# Fitting a nanobody to ribulose-phosphate 3-epimerase

A methionine at the very start of the chain marks this site on ribulose-phosphate 3-epimerase, the target. The binder is a nanobody, numbered sequentially rather than by an antibody scheme. All structures here are computed, so every effect on binding is a prediction, not a measurement.

Target sequence: MPHILAPSLLSADFAELRTAVELIEEGLAGWHHLDVMDGVFVPNISFGLPVIKAIRKYAKKPFDVHLMIVRPDQYIGAFRDAGADHLTVHYEACPHLHRSIQAIKAAGMKAGVALNPHTPVAHLEDVLADIDVVCLMSVNPGFGGQAFIERTYAKITALKALREKTGSKALIEIDGGVGMNNAKQLVDAGADVLVAGNSVFGAKEPRRAMEELAGLG

Starting binder: EVQLQASGGGFVQPGGSLRLSCAASGSTSNIYAIGWFRQAPGKEREFVSAIYVNPSGKSYYADSVKGRFTISRDNSKNTVYLQMNSLRAEDTATYYCAPYSYYAPRDRYDYWGQGTQVTVSS

Here is the predicted structure of the unmutated complex.
């Protein structure tokens, strides 16, 4: 089965977000990936609820919202109301992760958990059956232009084994430094979802870049 | 869950034509495109073409087949077709159709099925 491409709007021209959303809607991509940063969990501030609500009406494909924020639980209902279909919180931001996962699902969203590069997948063992998406950060979160972290391949392998052990249906999502130079290898290793920002929106032909990244076989 | 069945392969001479079929059964509500892929012995599977199942009906082609292959969809029969014209020896492969799903299952091998063999030879 082909993997899902999720272009990241973080790398789009924020002055032309409608155009970026419509490009994703027309392309061979499955999800819109929306990176929310608070300047506390990560050293950058991106966008949030008003922007997501404003662009929701131009999209029929799922909004895959990635929260790089502290204390995300207080915002779960608000992100659903803004139009999120998937809500991903960081393990490192959720001391009561099981409760956070259940609250996301109770709000009617798919529950995602992101892991920073240093966090082992083993920390998810007892909640993995309740998770819909595991996002492995393949760069340090908070800004683009970072080199892909090669240990990510070992984490994919470990997560596949843990998914089998626990009977989980979680998708494996890779976020950070994804481009044509590593995308096929990531899919072959077991990635189900590729998040691509600059490789799409920084390309000379973004529509073609999306189709190449989605068409890897 | 959707089930896809590829058929219509065969032997053909270079320059000839074949039409492959991909019949869908089950629910299609969770897919946004249907793609054709191919794999020759000893080679990696590669993308051939895809068609969007939304009302746009837009299609995409790998450079190696652009201008020679045409993908189309018959919604009344829940079937996608790949019309392959001007066939070359390098088009020899097993051809697979697969769904682009919003929520892929964790075991992706079940979606490829048996495929259909296309052999282009004198």
């Amino acid at each position: 089965m082909p993997h899902i491409l999720a272009p990241s709007l973080l790398s789009a021209d924020f002055a032309e977000l409608r155009t970026a959303v419509e490009l994703i809607e027309e392309g061979l991509a499955g999800w819109h990936h929306l990176d929310v940063m608070d300047g506390v969990f990560v050293p950058n501030i991106s966008f949030g609820l008003p922007v997501i609500k404003a662009i929701r009406k131009y999209a029929k494909k799922p909004f895959d919202v990635h929260l790089m924020i502290v204390r995300p639980d207080q915002y779960i209902g608000a992100f659903r109301d803004a139009g999120a279909d998937h809500l991903t919180v960081h393990y490192e931001a959720c001391p009561h992760l099981h409760r956070s996962i259940q609250a996301i699902k109770a709000a009617g969203m798919k529950a995602g958990v992101a892991l920073n590069p240093h966090t082992p997948v083993a920390h998810l063992e007892d909640v993995l059956a309740d998770i819909d998406v595991v996002c492995l950060m393949s760069v340090n979160p908070g800004f683009g232009g970072q080199a892909f972290i090669e240990r990510t391949y070992a984490k994919i392998t470990a997560l596949k084994a843990l998914r089998e052990k626990t009977g989980s249906k979680a998708l494996i999502e890779i976020d950070g430094g994804v481009g044509m130079n590593n995308a096929k290898q990531l899919v072959d290793a077991g990635a189900d979802v590729l998040v691509a920002g600059n490789s799409v929106f920084g390309a000379k032909e973004p529509r073609r870049a999306m189709e190449e990244l989605a068409g890897l076989g | 869950e959707v089930q896809l069945q590829a058929s219509g392969g065969g032997f053909v001479q270079p320059g000839g034509s074949l039409r492959l079929s991909c019949a869908a059964s089950g629910s299609t509500s969770n897919i946004y495109a249907i793609g054709w892929f191919r794999q020759a012995p000893g080679k990696e599977r590669e993308f051939v073409s895809a068609i969007y199942v939304n009302p746009s009906g837009k299609s995409y082609y790998a450079d190696s087949v652009k201008g020679r292959f045409t993908i189309s969809r018959d919604n009344s029969k829940n079937t996608v077709y790949l019309q392959m014209n001007s066939l070359r020896a390098e088009d020899t492969a097993t051809y697979y159709c697969a769904p682009y799903s919003y929520y892929a299952p964790r075991d992706r091998y079940d979606y490829w099925g048996q495929g259909t063999q296309v052999t282009v030879s004198s």

Each variant is built from and compared with the incumbent, the best design so far.

## 1. Y32F + S101V

Problem: Would you expect Y32F + S101V to help the binder engage the target?

Solution: Yes, it is predicted to help, and becomes the incumbent. In CDR1, Phe32 gives up tyrosine's hydrogen bond to the target's Gly30 backbone but adds Leu28 to its contacts with Ala29 and Gly30. In CDR3, Val101 rests against target Met1, which serine only grazed. Both edits plausibly suit these nonpolar surfaces.

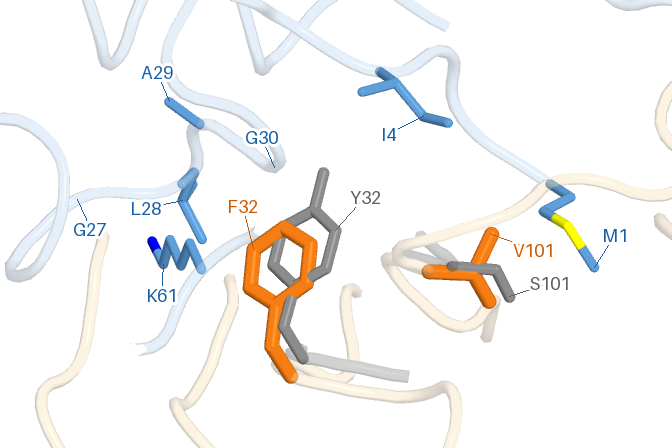
Y32F + S101V near target Met1, Leu28, Ala29 and Gly30, with old side chains gray, new ones orange and target residues blue. Here and below, any dashes link polar atoms that lie close in one sampled model; the text counts only contacts that most of the models share.

## 2. Y52K + V53T + A104P

Problem: You are considering ordering Y52K + V53T + A104P. Should it bind better or worse than the incumbent?

Solution: Better; predicted binding improves, and all three edits carry forward. Pro104 in CDR3 settles against target Ile4 and Leu171, which alanine hardly reached, perhaps filling nonpolar space. In CDR2, Lys52 hydrogen-bonds to the target backbone at Glu25 and Glu26 instead of Glu25 and Gly27, and trades a bond to target Lys61 for like-charge proximity. Position 53 makes no lasting contact either way.

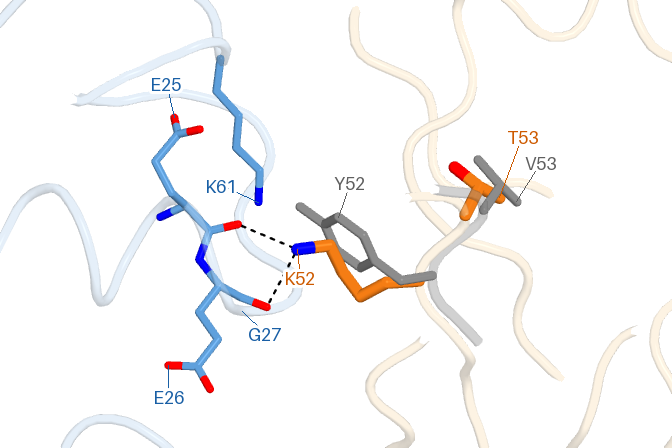
Y52K + V53T near target Glu25, Glu26, Gly27 and Lys61.

## 3. P99A + Y103K + R108H

Problem: Is P99A + Y103K + R108H likely to bind less or more avidly?

Solution: Far less avidly, by prediction, and it is dropped. No reliable pose emerges, so only the incumbent's CDR3 offers clues. Pro99 touches target Met1, while Tyr103 lies against target Trp31, Pro62, His86 and Lys110, hydrogen-bonding to His86. Arg108 bonds to the target's Met1 and Ala191 backbones and forms a salt bridge with Asp192. Any of these could be missed.

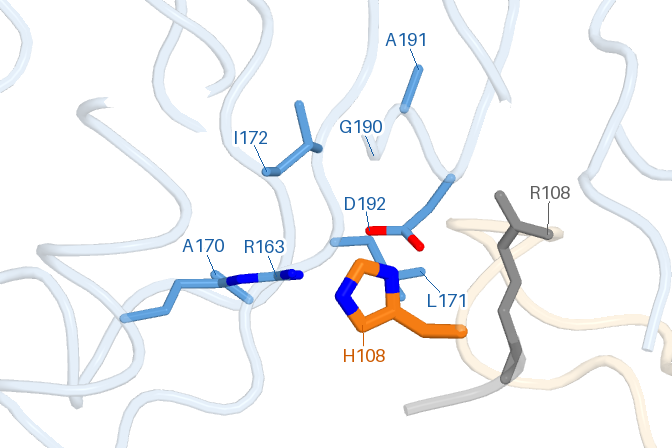
R108H laid onto the earlier pose, near target Leu171, Ala191 and Asp192.

## 4. F32I + R108K + Y111K

Problem: Would you expect F32I + R108K + Y111K to aid engagement?

Solution: No, it should hinder engagement greatly, and the incumbent stays. The modeled pose changes. Ile32 keeps target Leu28 and gains Ala214, but leaves Ala29 and Gly30. Neither lysine holds a contact, although both predecessors touched target Met1. Positive charge alone may not replace arginine's branched set of hydrogen-bond donors.

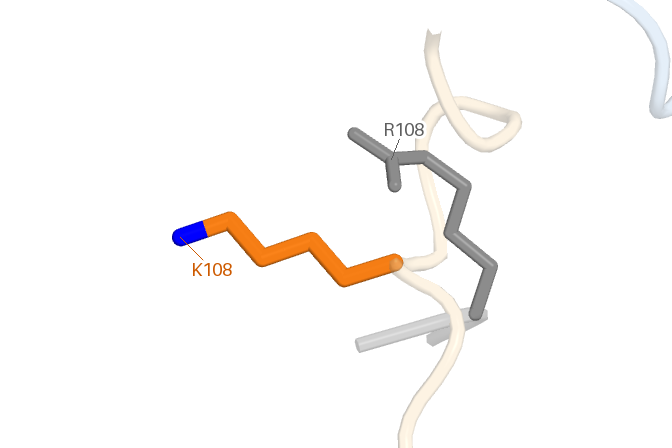
R108K with the old binder laid onto the new pose, where no target residue is close enough to draw.

## 5. Y100F + Y109S + D110L

Problem: Before ordering Y100F + Y109S + D110L, would you predict better or worse binding?

Solution: Better; modeled binding improves, making this the incumbent. Phe100 in CDR3 loses tyrosine's hydrogen bond to the target's Ala214 backbone and sits against Pro2 and Leu28, nonpolar partners that suit a plain ring. Positions 109 and 110 have no stable contact before or after, but could contribute indirectly.

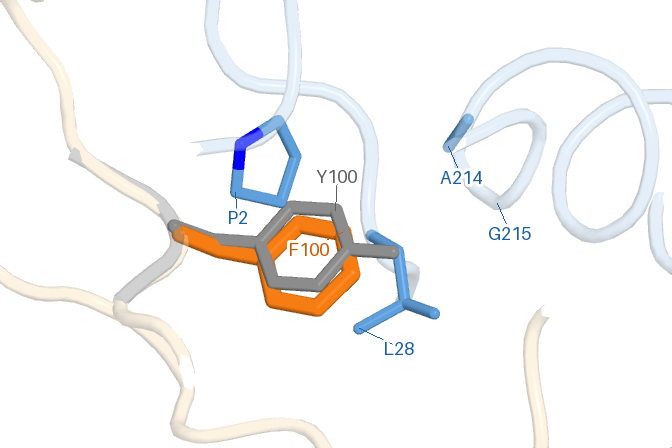
Y100F near target Pro2, Leu28 and Ala214.

## 6. K58Q + V101F + Y102W

Problem: Should K58Q + V101F + Y102W bind less or more avidly?

Solution: Much less avidly in the model, so it is set aside. Gln58 in CDR2 loses the salt bridge to target Glu26. Phe101 still meets target Met1, and Trp102 keeps its backbone bond to target Trp31 and contacts with Lys61 and Pro62. However, binder Arg106 and Arg108 each lose a hydrogen bond, suggesting that the larger rings disturb CDR3.

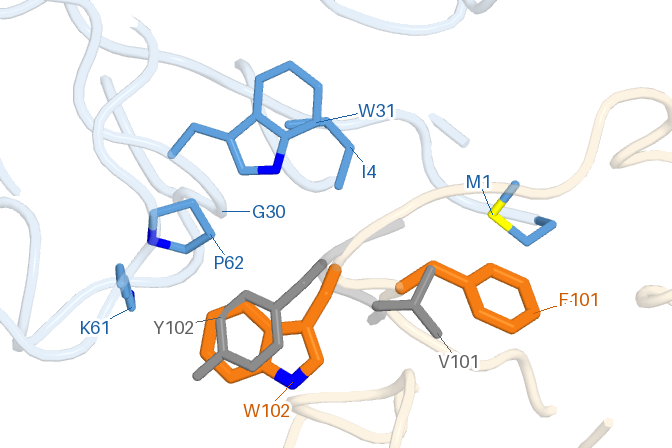
V101F + Y102W near target Met1, Trp31, Lys61 and Pro62.

## 7. A98L + Y102D + R108E

Problem: Would you expect A98L + Y102D + R108E to help?

Solution: No, predicted engagement suffers badly, and the incumbent stands. Leu98 loses alanine's contact with target Pro2. Asp102 retains the backbone bond to target Trp31 but leaves Lys61, despite their opposite charges. Glu108 loses all of arginine's contacts, plausibly because target Asp192 repels it.

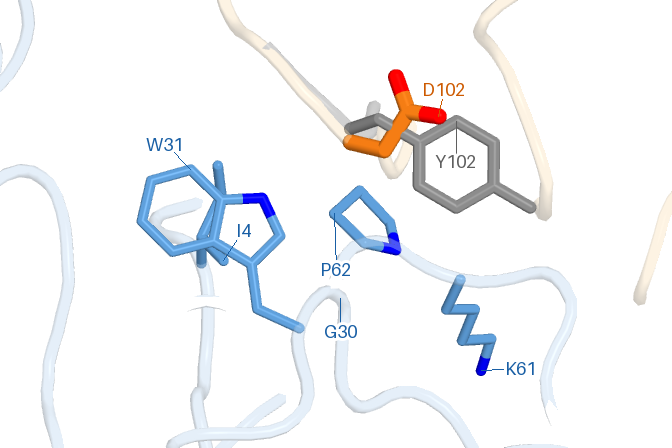
Y102D near target Trp31, Lys61 and Pro62.

## 8. F100V + R106W + R108I

Problem: If you order F100V + R106W + R108I, should you anticipate better or worse binding?

Solution: Far worse; predicted binding drops and the variant is discarded. The pose shifts, with Val100 off target Pro2 and Leu28 and Ile108 detached. Trp106 finds target Lys110 and Leu171 but forfeits arginine's salt bridge to Glu164 and bonds to the Arg163 and Ser168 backbones. Hydrophobic contact apparently does not make up for these losses.

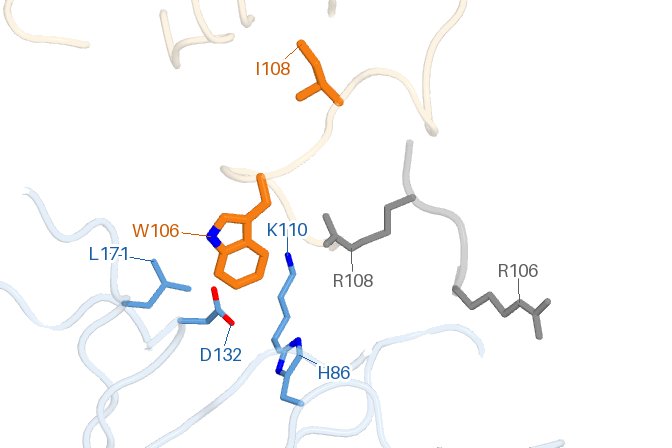
R106W + R108I with the old binder laid onto the new pose, near target Lys110 and Leu171.

## 9. F32S + P104L + R108H

Problem: Does F32S + P104L + R108H look less or more avid?

Solution: Far less avid, as computed, so nothing carries forward. Ser32, probably too small, leaves the target's Leu28–Gly30 stretch. Leu104 keeps target Ile4 and Leu171 and adds Asp192. His108 still touches target Met1, but without arginine's hydrogen bonds or salt bridge.

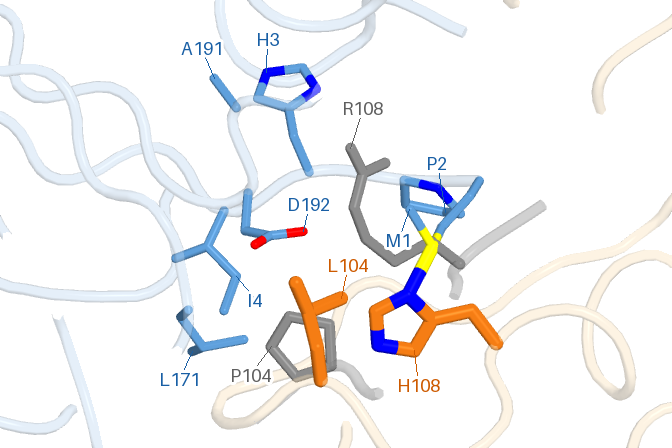
P104L + R108H near target Met1, Ile4, Leu171 and Asp192.

## 10. F32Y + V101L + S109Y

Problem: Would you expect F32Y + V101L + S109Y to improve engagement?

Solution: No, it should hinder engagement severely, and is rejected. Tyr32 loses target Leu28, while Tyr109 only brushes target Met1. Leu101 leaves Met1, as do binder Pro99 and Pro105. A loosened grip on that methionine may explain the drop, even with binder Arg108 retained.

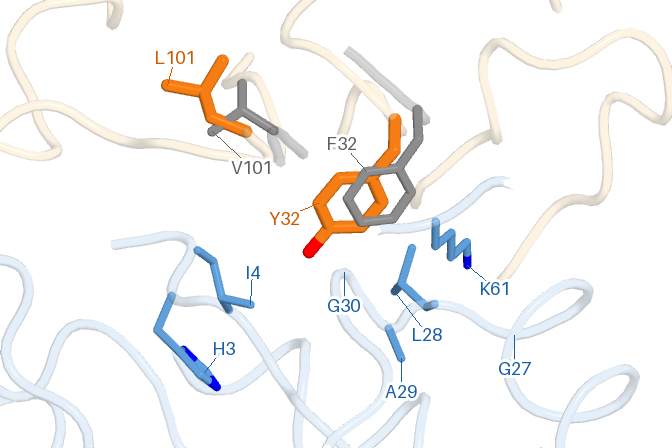
F32Y + V101L near target Ile4, Leu28, Ala29 and Gly30.

## 11. A33L + F100I + R108N

Problem: You could order A33L + F100I + R108N. Should it bind better or worse?

Solution: Much worse; modeled binding falls, and the incumbent remains. Leu33 in CDR1 reaches target Leu28 more fully than alanine, but binder Phe32 and Phe47 lose it, perhaps through crowding. Ile100 moves from target Pro2 and Leu28 to Leu216. The short Asn108 loses target Asp192 and only skims Met1.

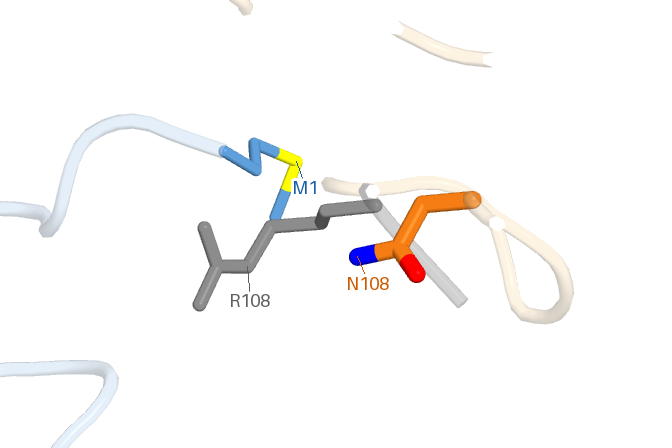
R108N with the old binder laid onto the new pose, near target Met1.

## 12. F32Q + P99T + P105S

Problem: Would F32Q + P99T + P105S bind less or more avidly?

Solution: Far less avidly, the prediction says, and it is dropped. No trustworthy pose is available to explain why. The edits put polar groups where a ring covered target Leu28 and two prolines touched target Met1, and may also make CDR3 floppier.

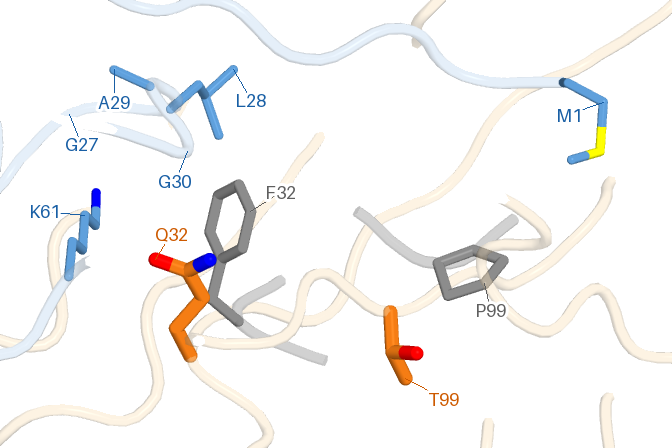
F32Q + P99T near target Met1, Leu28, Ala29 and Gly30.

## 13. F100P + R108Y + Y111N

Problem: Would you expect F100P + R108Y + Y111N to help the binder engage?

Solution: No, it is expected to hinder engagement sharply, leaving the incumbent in place. In a different pose, Pro100 loses target Leu28 and only grazes Met1 and Pro2. Tyr108 ends up faintly touching target Lys60, and Asn111 leaves Met1. All three changes appear to loosen the hold on the target's N-terminus.

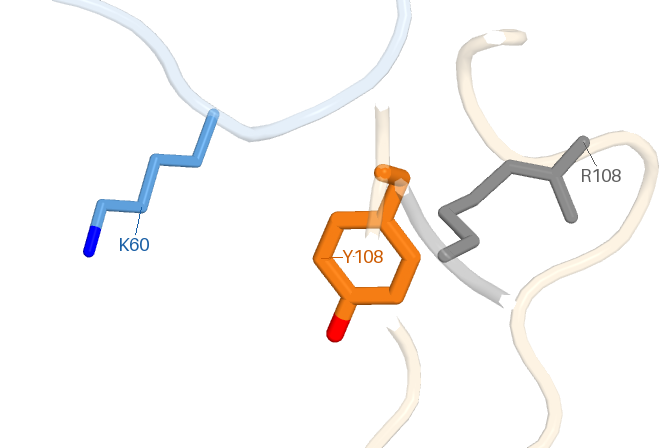
R108Y with the old binder laid onto the new pose, near target Lys60.

## 14. F100L + R108Q

Problem: Weighing an order for F100L + R108Q, would you predict better or worse binding?

Solution: Worse; predicted binding drops, though less steeply than with the preceding variant, and the incumbent holds. Leu100 keeps target Pro2 but swaps Leu28 for Leu216. Gln108 touches target Met1 without arginine's hydrogen bonds or bridge to Asp192. Partial retention of the N-terminal contacts may soften the loss.

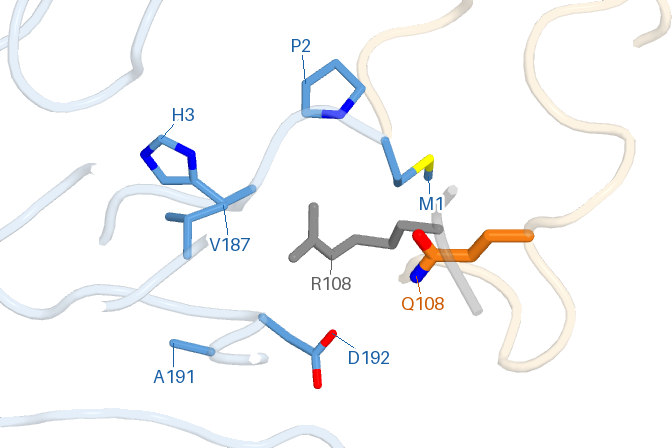
R108Q near target Met1, Ala191 and Asp192.

## 15. S29D + I31V + K58L

Problem: Should S29D + I31V + K58L bind less or more avidly?

Solution: About equally avidly in the model, so the incumbent is kept. CDR1 positions 29 and 31 stay clear of the target. Leu58 gives up both the salt bridge to target Glu26 and the like-charge encounter with Arg207, which may cancel out. This suggests that losing the bridge does not alone explain variant 6.

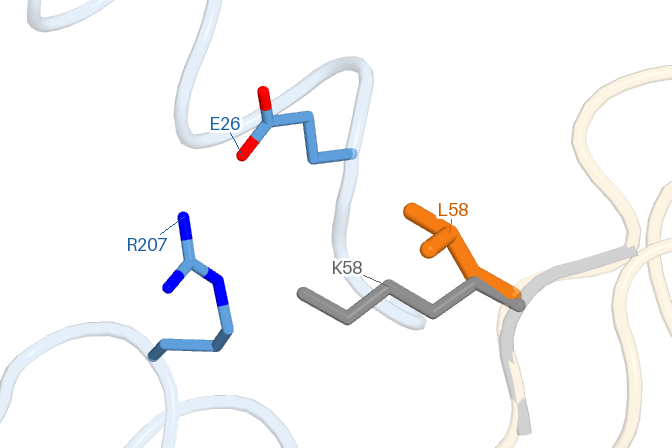
K58L near target Glu26 and Arg207.

## 16. F32V + Y103S + R108M

Problem: Would you expect F32V + Y103S + R108M to favor engagement?

Solution: No, it should hinder engagement heavily, and is not kept. Val32 retains only target Leu28. Ser103 loses tyrosine's whole patch, including the bond to target His86. Met108 is long but uncharged, and merely brushes target Pro2 and His3, with no link to Asp192.

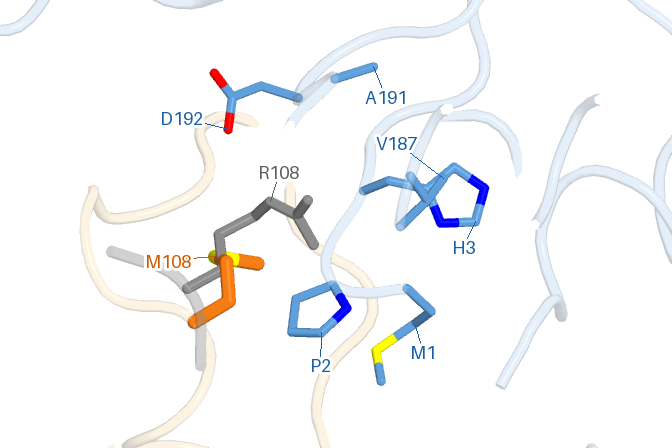
R108M near target Pro2, His3 and Asp192.

## What this target wants

The best design is variant 5, carrying Y32F + Y52K + V53T + Y100F + S101V + A104P + Y109S + D110L. It is predicted to bind far better than the starting design, with a confidently modeled interface.

Final binder: EVQLQASGGGFVQPGGSLRLSCAASGSTSNIFAIGWFRQAPGKEREFVSAIKTNPSGKSYYADSVKGRFTISRDNSKNTVYLQMNSLRAEDTATYYCAPFVYYPPRDRSLYWGQGTQVTVSS

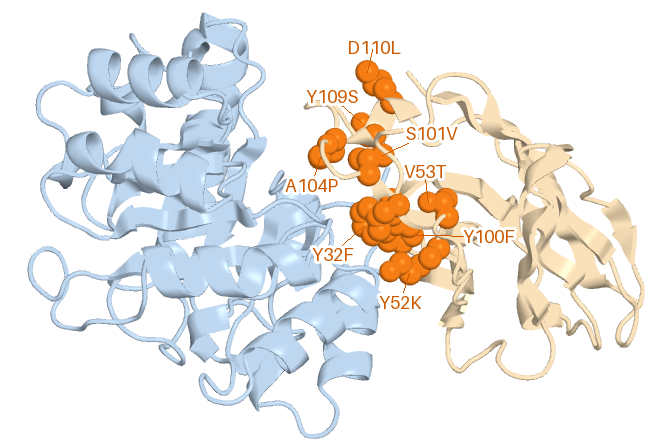
The final complex, with the target pale blue, the binder pale orange and side chains that differ from the start as orange spheres.

Because edits always come in groups, each position's role is an inference. The predictions favor a nonpolar enclosure for target Met1 and Pro2, built from binder Ala98, Pro99, Phe100, Val101, Pro105 and Tyr111, with framework Phe37 and Trp112. They favor phenylalanine at binder positions 32 and 100, both against target Leu28, and compact Pro104 against target Ile4 and Leu171.

The preferred polar anchors are binder Arg108, linking the target's N-terminal backbone to Asp192; Arg106, paired with target Glu164; and Tyr103, bonded to target His86. Binder Tyr102 suits the target's Lys61–Pro62 surface, and Lys52 offers hydrogen bonds to its Glu25–Glu26 backbone. Binder positions 29, 31 and 58 look more tolerant.

The predictions argue against replacing Arg108, since every variant that does so fares worse. They also disfavor removing the rings at 32, 100 or 103, and enlarging Val101.